Q: The target is an HPr domain-containing protein from Eubacteriales.

Target sequence: MLKKDVFFRTMSDIQNFNKIAFRCDYDVDLQQGKYLVDAKSIMGIFSMDVGKPLVLVLHTEEEEELLKFQDYFKEEIEG

Starting nanobody, numbered sequentially along its chain: QVQLVESGGGLVQAGGSLRLSCAASGRTSDILVMGWFRRAPGKEREFVATINFASRRRFYTDSVKGRFTISRDHAKNTVSLQMNSLRPEDTAVYYCAAFVAFRRGGTLETYYYWGQGTRVTVSA

Predicted structure:
Amino acid sequence: MLKKDVFFRTMSDIQNFNKIAFRCDYDVDLQQGKYLVDAKSIMGIFSMDVGKPLVLVLHTEEEEELLKFQDYFKEEIEG
Amino acid sequence: QVQLVESGGGLVQAGGSLRLSCAASGRTSDILVMGWFRRAPGKEREFVATINFASRRRFYTDSVKGRFTISRDHAKNTVSLQMNSLRPEDTAVYYCAAFVAFRRGGTLETYYYWGQGTRVTVSA
């Protein structure tokens, strides 16, 4: 599984993200703490606190698949 | 289980208003999101508006912003869609939907429920 922090700024971000996830042949989830939902479901996404960062989980070994979601990556990655 | 019953559809002239209502019954305490979707003839079902029960945030598709308002009557488990300044392109069957999630042990279980739909026709 591949994981990446994401953040949605607008409703358009959420709708476009959902469209990308829907077309993936593998499971795509969003995680917030212990809460995990199917990212292919727009209602599932709206059940989360989308004003805060979420963890994208791709059920694939193909690391290049993360690039499909690069517009939603959290910009501030500081360790 | 959750049952959803829509009402308020009908025929209206462009520029008019309608108010749709959706009553939820059954195991409603686990509902996290309710909302409205619509399907126009020959088109795919599209998102219209949702309300998150925990955060109270409301989301609208761009084409209805400023014209449609989703609201919740907390005491009655009812969600309404006030549709103002209606246009012919708003003509569709409108579906109420609910998203339910709860934990069973360490596993999150999710369920989606849909009403049967209510028809809205907006004449030019």

A: All structures and binding effects here come from computation rather than measurement.

Q: Round 1 changes the binder with T50N, F59M, A101R and Y112E. What do the old residues touch, and what happens?

A: T50 rests on target F46, and F59 on target M11, F46 and V50. A101 grazes target Y35, while Y112 lies against target S41 and M43, hydrogen-bonding to the serine.

The set is favored by the calculation and becomes the best design so far. M59 adds target I14, R101 settles against target Y35, and N50 stays on target F46. E112 keeps the hydrogen bond and the methionine contact, and binder N52 gains a hydrogen bond to the backbone of target M48. Flexible methionine and long arginine may fit the surface more fully, but no single change can be credited.

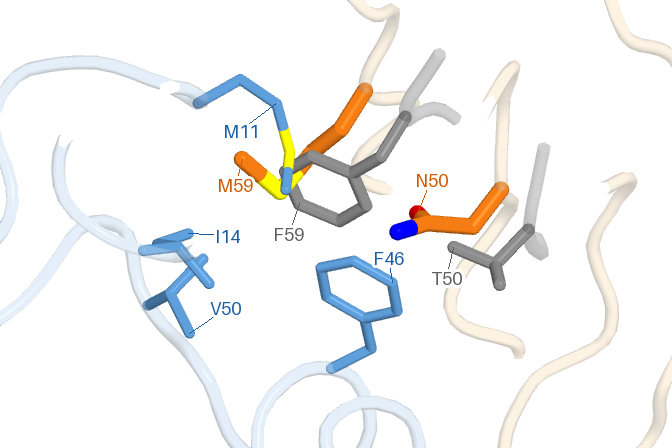
F59M and T50N beside target M11, I14, F46 and V50, with old side chains gray, new ones orange and target residues blue. Only one of the repeated predictions is pictured each time, with dashes for its possible hydrogen bonds; some don't hold up in repeat predictions, and the text doesn't count them.

Q: Round 2 tries L32T, A97Y, F99R and R101N on that design. How does it fare?

A: L32 touches target S47, A97 target M43, and R101 target Y35. F99, in CDR3, covers target M43, G44 and S47. The calculation strongly disfavors the combination and gives no reliable pose. Placing a charge and extra bulk by the target's methionine may be responsible.

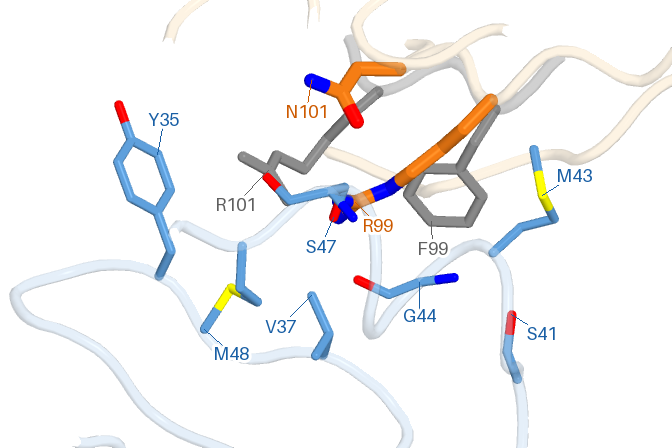
F99R and R101N, overlaid on the earlier pose, with target Y35, M43, G44 and S47.

Q: What about F99H alone in round 3?

A: This replaces the ring over target M43, G44 and S47, and it is disfavored. H99 loses target G44, although binder R101 gains a hydrogen bond to target S47. The smaller, more polar ring probably covers this patch less well.

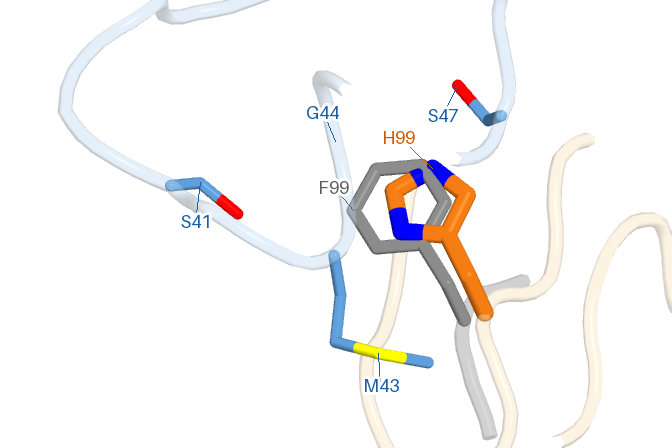
F99H with target S41, M43, G44 and S47.

Q: Round 4 combines V33Y, M59L and F99L. What follows?

A: V33, in CDR1, sits against target F46 and S47. M59 reaches target M11, I14, F46 and V50, and F99 spans target M43, G44 and S47. This variant is heavily disfavored. Its placement is uncertain, so crowding by tyrosine and loss of the phenylalanine ring are only possible causes.

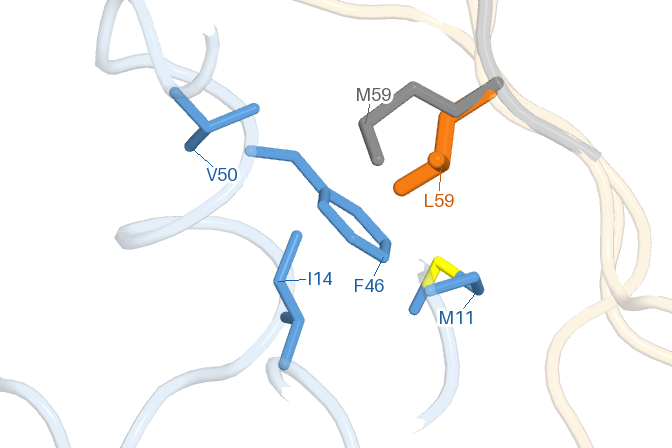
M59L, overlaid on the earlier pose, with target M11, I14, F46 and V50.

Q: And V33W by itself in round 5?

A: The valine touches target F46 and S47, and replacing it is strongly disfavored by the calculation. No dependable pose emerges. Tryptophan is probably too large for the space against the target's helix.

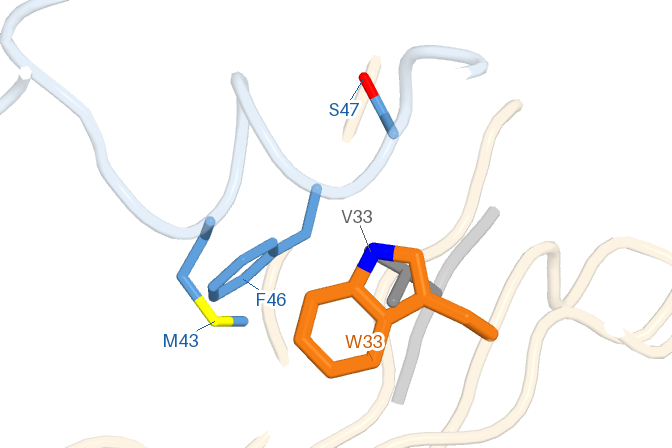
V33W with target M43, F46 and S47.

Q: Round 6 brings L32K, V33T, A97I and F99I. What is the result?

A: Together, the old residues cover target M43, G44, F46 and S47. The set is disfavored by a wide margin, and the complex cannot be modelled with confidence. Reshaping so much of one contact surface may spoil its fit.

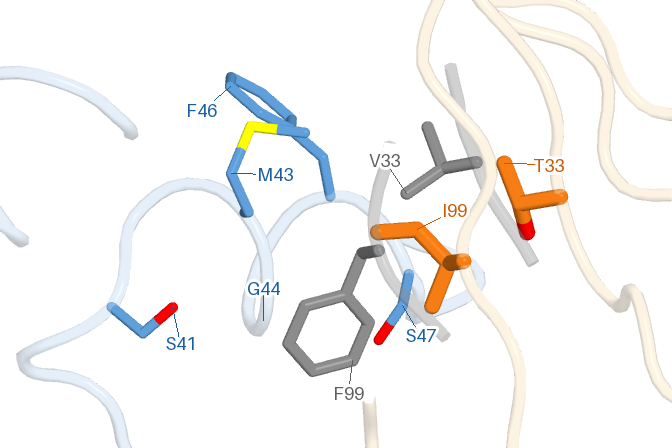
F99I and V33T with target M43, G44, F46 and S47.

Q: What does S55E do in round 7?

A: S55, in CDR2, only brushes target D49. The calculation is essentially indifferent, so serine stays. E55 lies against target D49, bringing like charges together. Binder R57 gains a salt bridge to that aspartate, while binder N52 loses its bond to the target's M48 backbone. These effects may cancel.

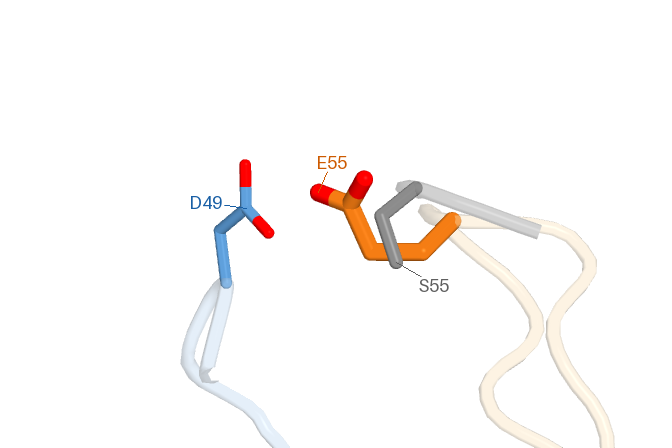
S55E with target D49.

Q: How do L32F, N50T, S55F and A97I fare in round 8?

A: L32 meets target S47, N50 target F46, and A97 target M43, while S55 skims target D49. The calculation disfavors the group. With no trustworthy pose, contacts cannot explain why, though added bulk is a possibility.

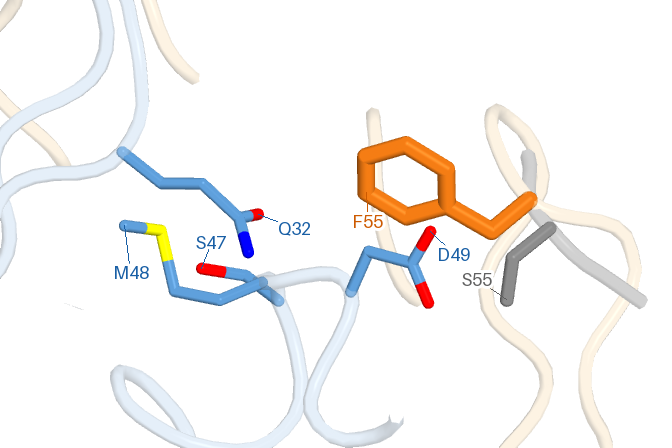
S55F with target Q32, S47, M48 and D49.

Q: Round 9 joins F99H with R101V and E112D. What happens?

A: F99 lies over target M43, G44 and S47, and R101 against target Y35. E112 hydrogen-bonds to target S41 and touches target M43. The variant is disfavored, and its pose is unresolved. Histidine already carries a cost alone, so the effect of shortening the other two is unclear.

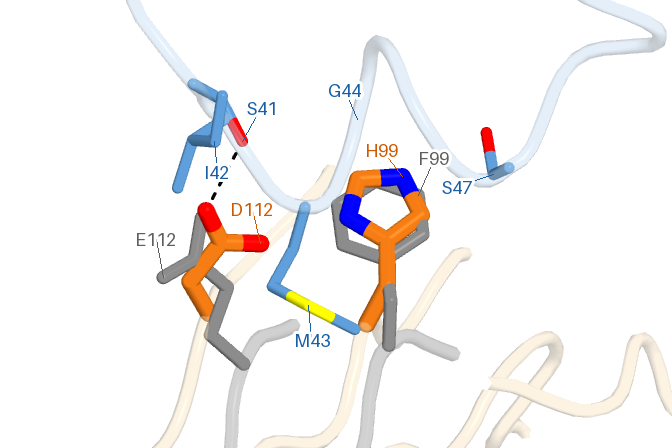
F99H and E112D with target S41, I42, M43, G44 and S47.

Q: What about M59E, A98S and E112D in round 10?

A: M59 nestles among target M11, I14, F46 and V50. A98 hardly reaches target M43, and E112 contacts target S41 and M43. These changes are disfavored by the calculation. E59 retains only target M11, and D112 keeps its hydrogen bond but leaves target M43. Binder N52 loses bonds to the backbone of target S47 and M48, and binder L32 leaves target S47, though binder F47 gains contact with target Q15. A carboxylate probably suits the hydrophobic cluster poorly.

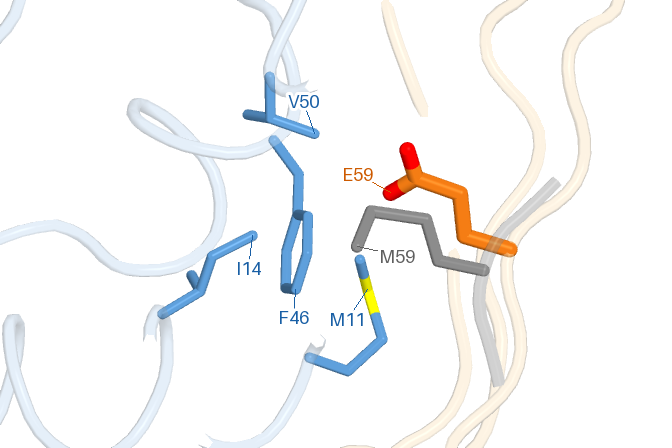
M59E with target M11, I14, F46 and V50.

Q: Round 11 uses V33F, N50S and F99Y. How does that come out?

A: V33 and N50 share target F46, V33 also meets target S47, and F99 covers target M43, G44 and S47. The calculation sharply disfavors this trio and cannot place it reliably. Another aromatic at binder position 33 fits the idea that space there is tight.

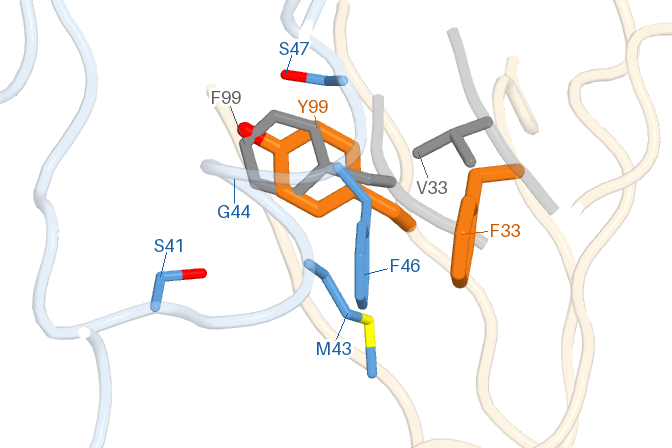
F99Y and V33F with target M43, G44, F46 and S47.

Q: And F99P in round 12?

A: Exchanging the ring on target M43, G44 and S47 for proline is strongly disfavored, leaving no convincing pose. Proline lacks a broad face and restricts the backbone, so it may both uncover the patch and distort CDR3.

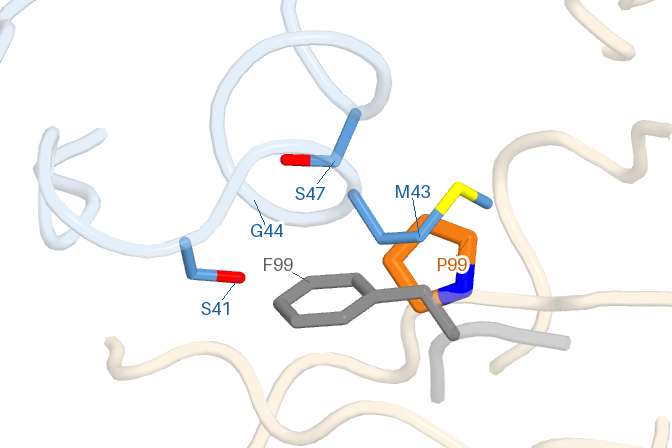
F99P with target S41, M43, G44 and S47.

Q: Round 13 makes L32A, A54I and Y111E. What comes of them?

A: L32 leans on target S47, while A54 and Y111 have no consistent target contact. The calculation favors the set, which joins the round 1 changes in the best design so far. A32 only grazes target S47, I54 and E111 still lack steady contacts, and binder R101 gains a hydrogen bond to the target's S47 backbone. Trimming leucine might give arginine room, but the contacts do not establish which change matters.

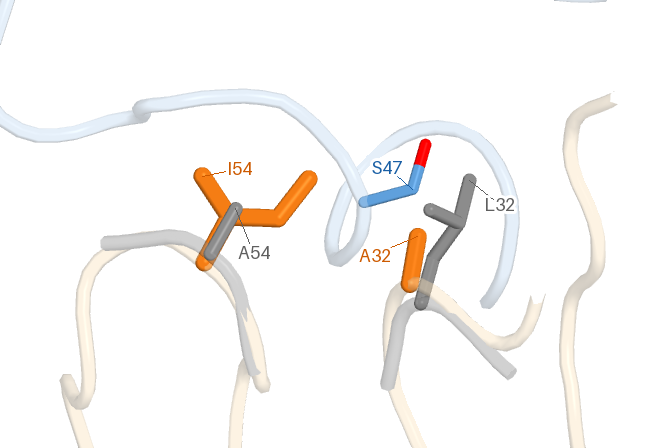
L32A and A54I with target S47.

Q: From there, what do N50Y, A98V and T110V do in round 14?

A: N50 rests on target F46, while A98 and T110 lightly touch target M43 and L36, respectively. The result is roughly neutral, and the changes are not kept. Y50 stays on target F46, V98 remains marginal, and V110 has no stable contact. Binder V33 gains target M43, but binder M59, F99 and R101 lose contacts with target V50, V37 and S47, respectively. This looks like an even trade.

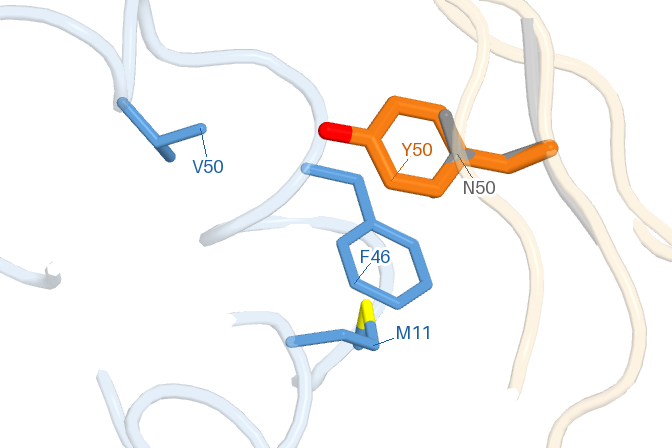
N50Y with target M11, F46 and V50.

Q: Round 15 tries V33T, A98L, R101Y and E112D. What is predicted?

A: V33 touches target F46 and S47, and A98 brushes target M43. R101 links target Y35 and the S47 backbone, while E112 meets target S41 and M43. The combination is strongly disfavored. Most contacts survive, but Y101 lacks arginine's hydrogen bond and binder M59 loses target I14, while binder E44 gains a salt bridge to target K19. The missing bond and threonine's polarity may contribute, though the contacts hardly explain so large a drop.

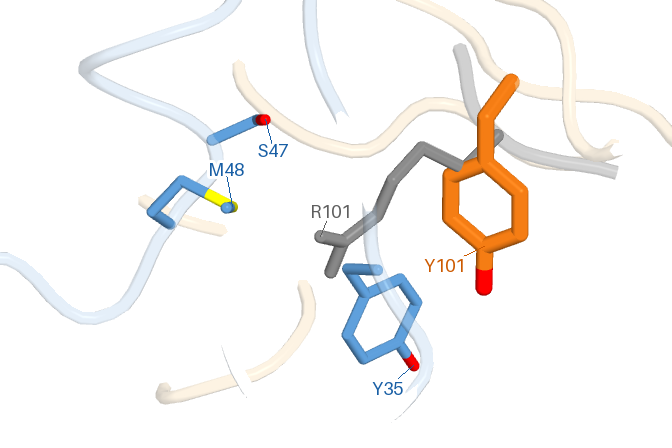
R101Y with target Y35, S47 and M48.

Q: What about R103F in round 16?

A: R103, in CDR3, sits near target K34, another positive residue. This change is favored by the calculation and enters the best design so far. F103 lies against target K34 and Y35, and binder L108 gains target L36. The likely benefit is replacing repulsion with a ring that can rest on lysine's hydrocarbon stem and the neighboring tyrosine.

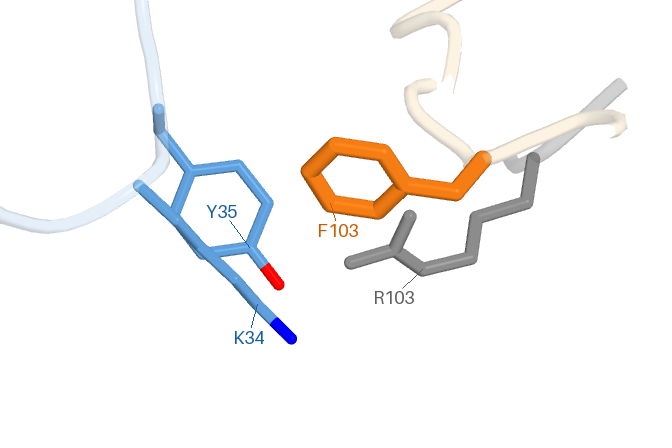
R103F with target K34 and Y35.

Q: Round 17 applies F99S, F103V, L108Y and E112F. How does it compare?

A: F99 covers target M43, G44 and S47, and E112 contacts target S41 and M43. F103 and L108 share target Y35, also reaching target K34 and L36, respectively. The calculation disfavors this set by a large margin. S99 retains only target S47, and V103 has no steady contact. Y108 meets target K34 and Y35, while F112 covers target M43, G44 and S47 without glutamate's hydrogen bond. Binder N52 loses bonds to the backbone of target F46 and S47. A ring supplied from position 112 apparently cannot offset these losses.

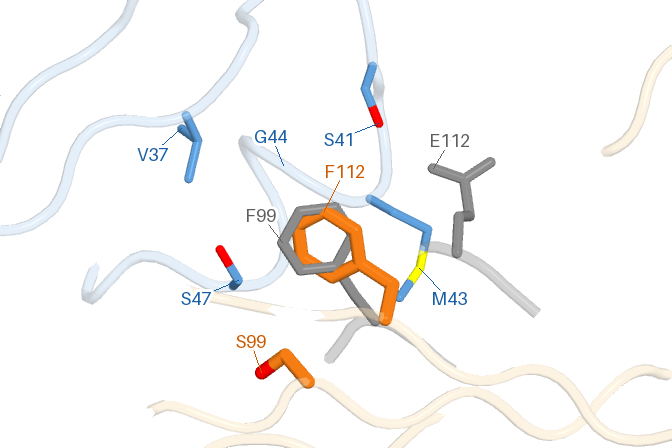
E112F and F99S with target V37, S41, M43, G44 and S47.

Q: And R57H, F99Y and F103P in round 18?

A: R57 skims target D49, V50 and G51. F99 sits on target M43, G44 and S47, and F103 on target K34 and Y35. The variant is disfavored. Y99 preserves those contacts, H57 brushes only target D49, and P103 keeps only target Y35. Binder L108 loses target Y35 and L36, despite added packing elsewhere. Proline may reshape this part of CDR3, but its effect is not isolated.

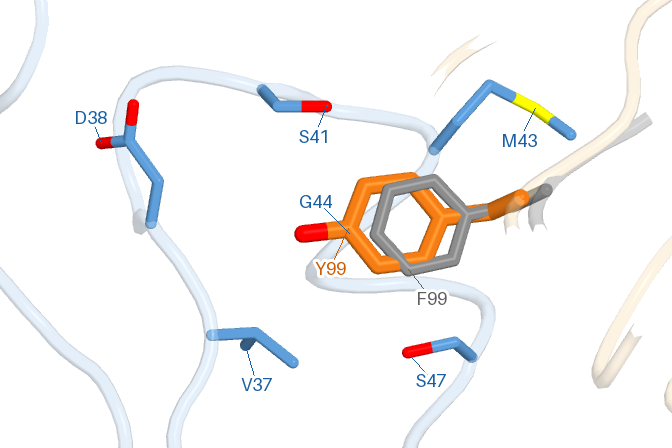
F99Y with target V37, D38, S41, M43, G44 and S47.

Q: Which design is best overall?

A: The round 16 design, carrying L32A, T50N, A54I, F59M, A101R, R103F, Y111E and Y112E. It is strongly favored over the start, and its interface is predicted with confidence.

Final sequence: QVQLVESGGGLVQAGGSLRLSCAASGRTSDIAVMGWFRRAPGKEREFVANINFISRRRMYTDSVKGRFTISRDHAKNTVSLQMNSLRPEDTAVYYCAAFVRFFRGGTLETEEYWGQGTRVTVSA

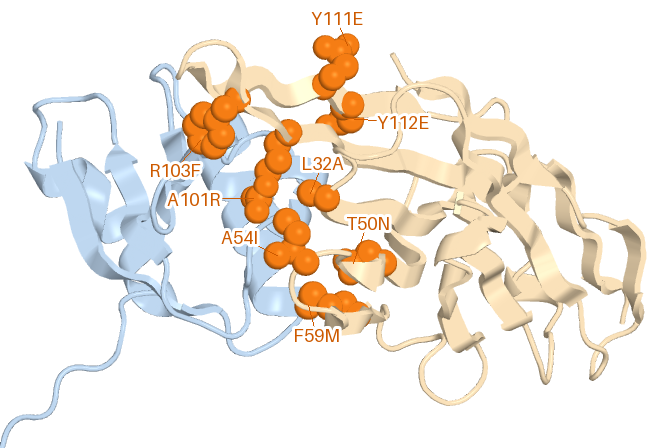
The whole final complex, with the target pale blue, the binder pale orange and side chains that differ from the start as orange spheres.

Q: What does this target want from a binder?

A: The predictions favor close hydrophobic packing on the target's helix from I42 to S47. Binder F99 supplies a flat nonpolar ring, V33 and A97 stay compact, and framework F37 and F47 complete the cover. Beside them, binder M59 suits the hydrophobic cluster of target M11, I14 and V50.

Around this core, the favored design uses polar side chains of suitable reach. Binder N52 hydrogen-bonds to the backbone of target F46, S47 and M48, binder E112 to target S41, and binder R101 to the target's S47 backbone. Nonpolar F103 and L108 on the binder cover target K34, Y35 and L36.

Single changes in the binder argue against tryptophan at 33, histidine or proline at 99, and arginine at 103 beside the target's lysine. Less certainly, since they come in combinations, the predictions also discourage other aromatics or threonine at 33, bulk at 97, other replacements for F99, an acid at 59 and the shorter aspartate at 112.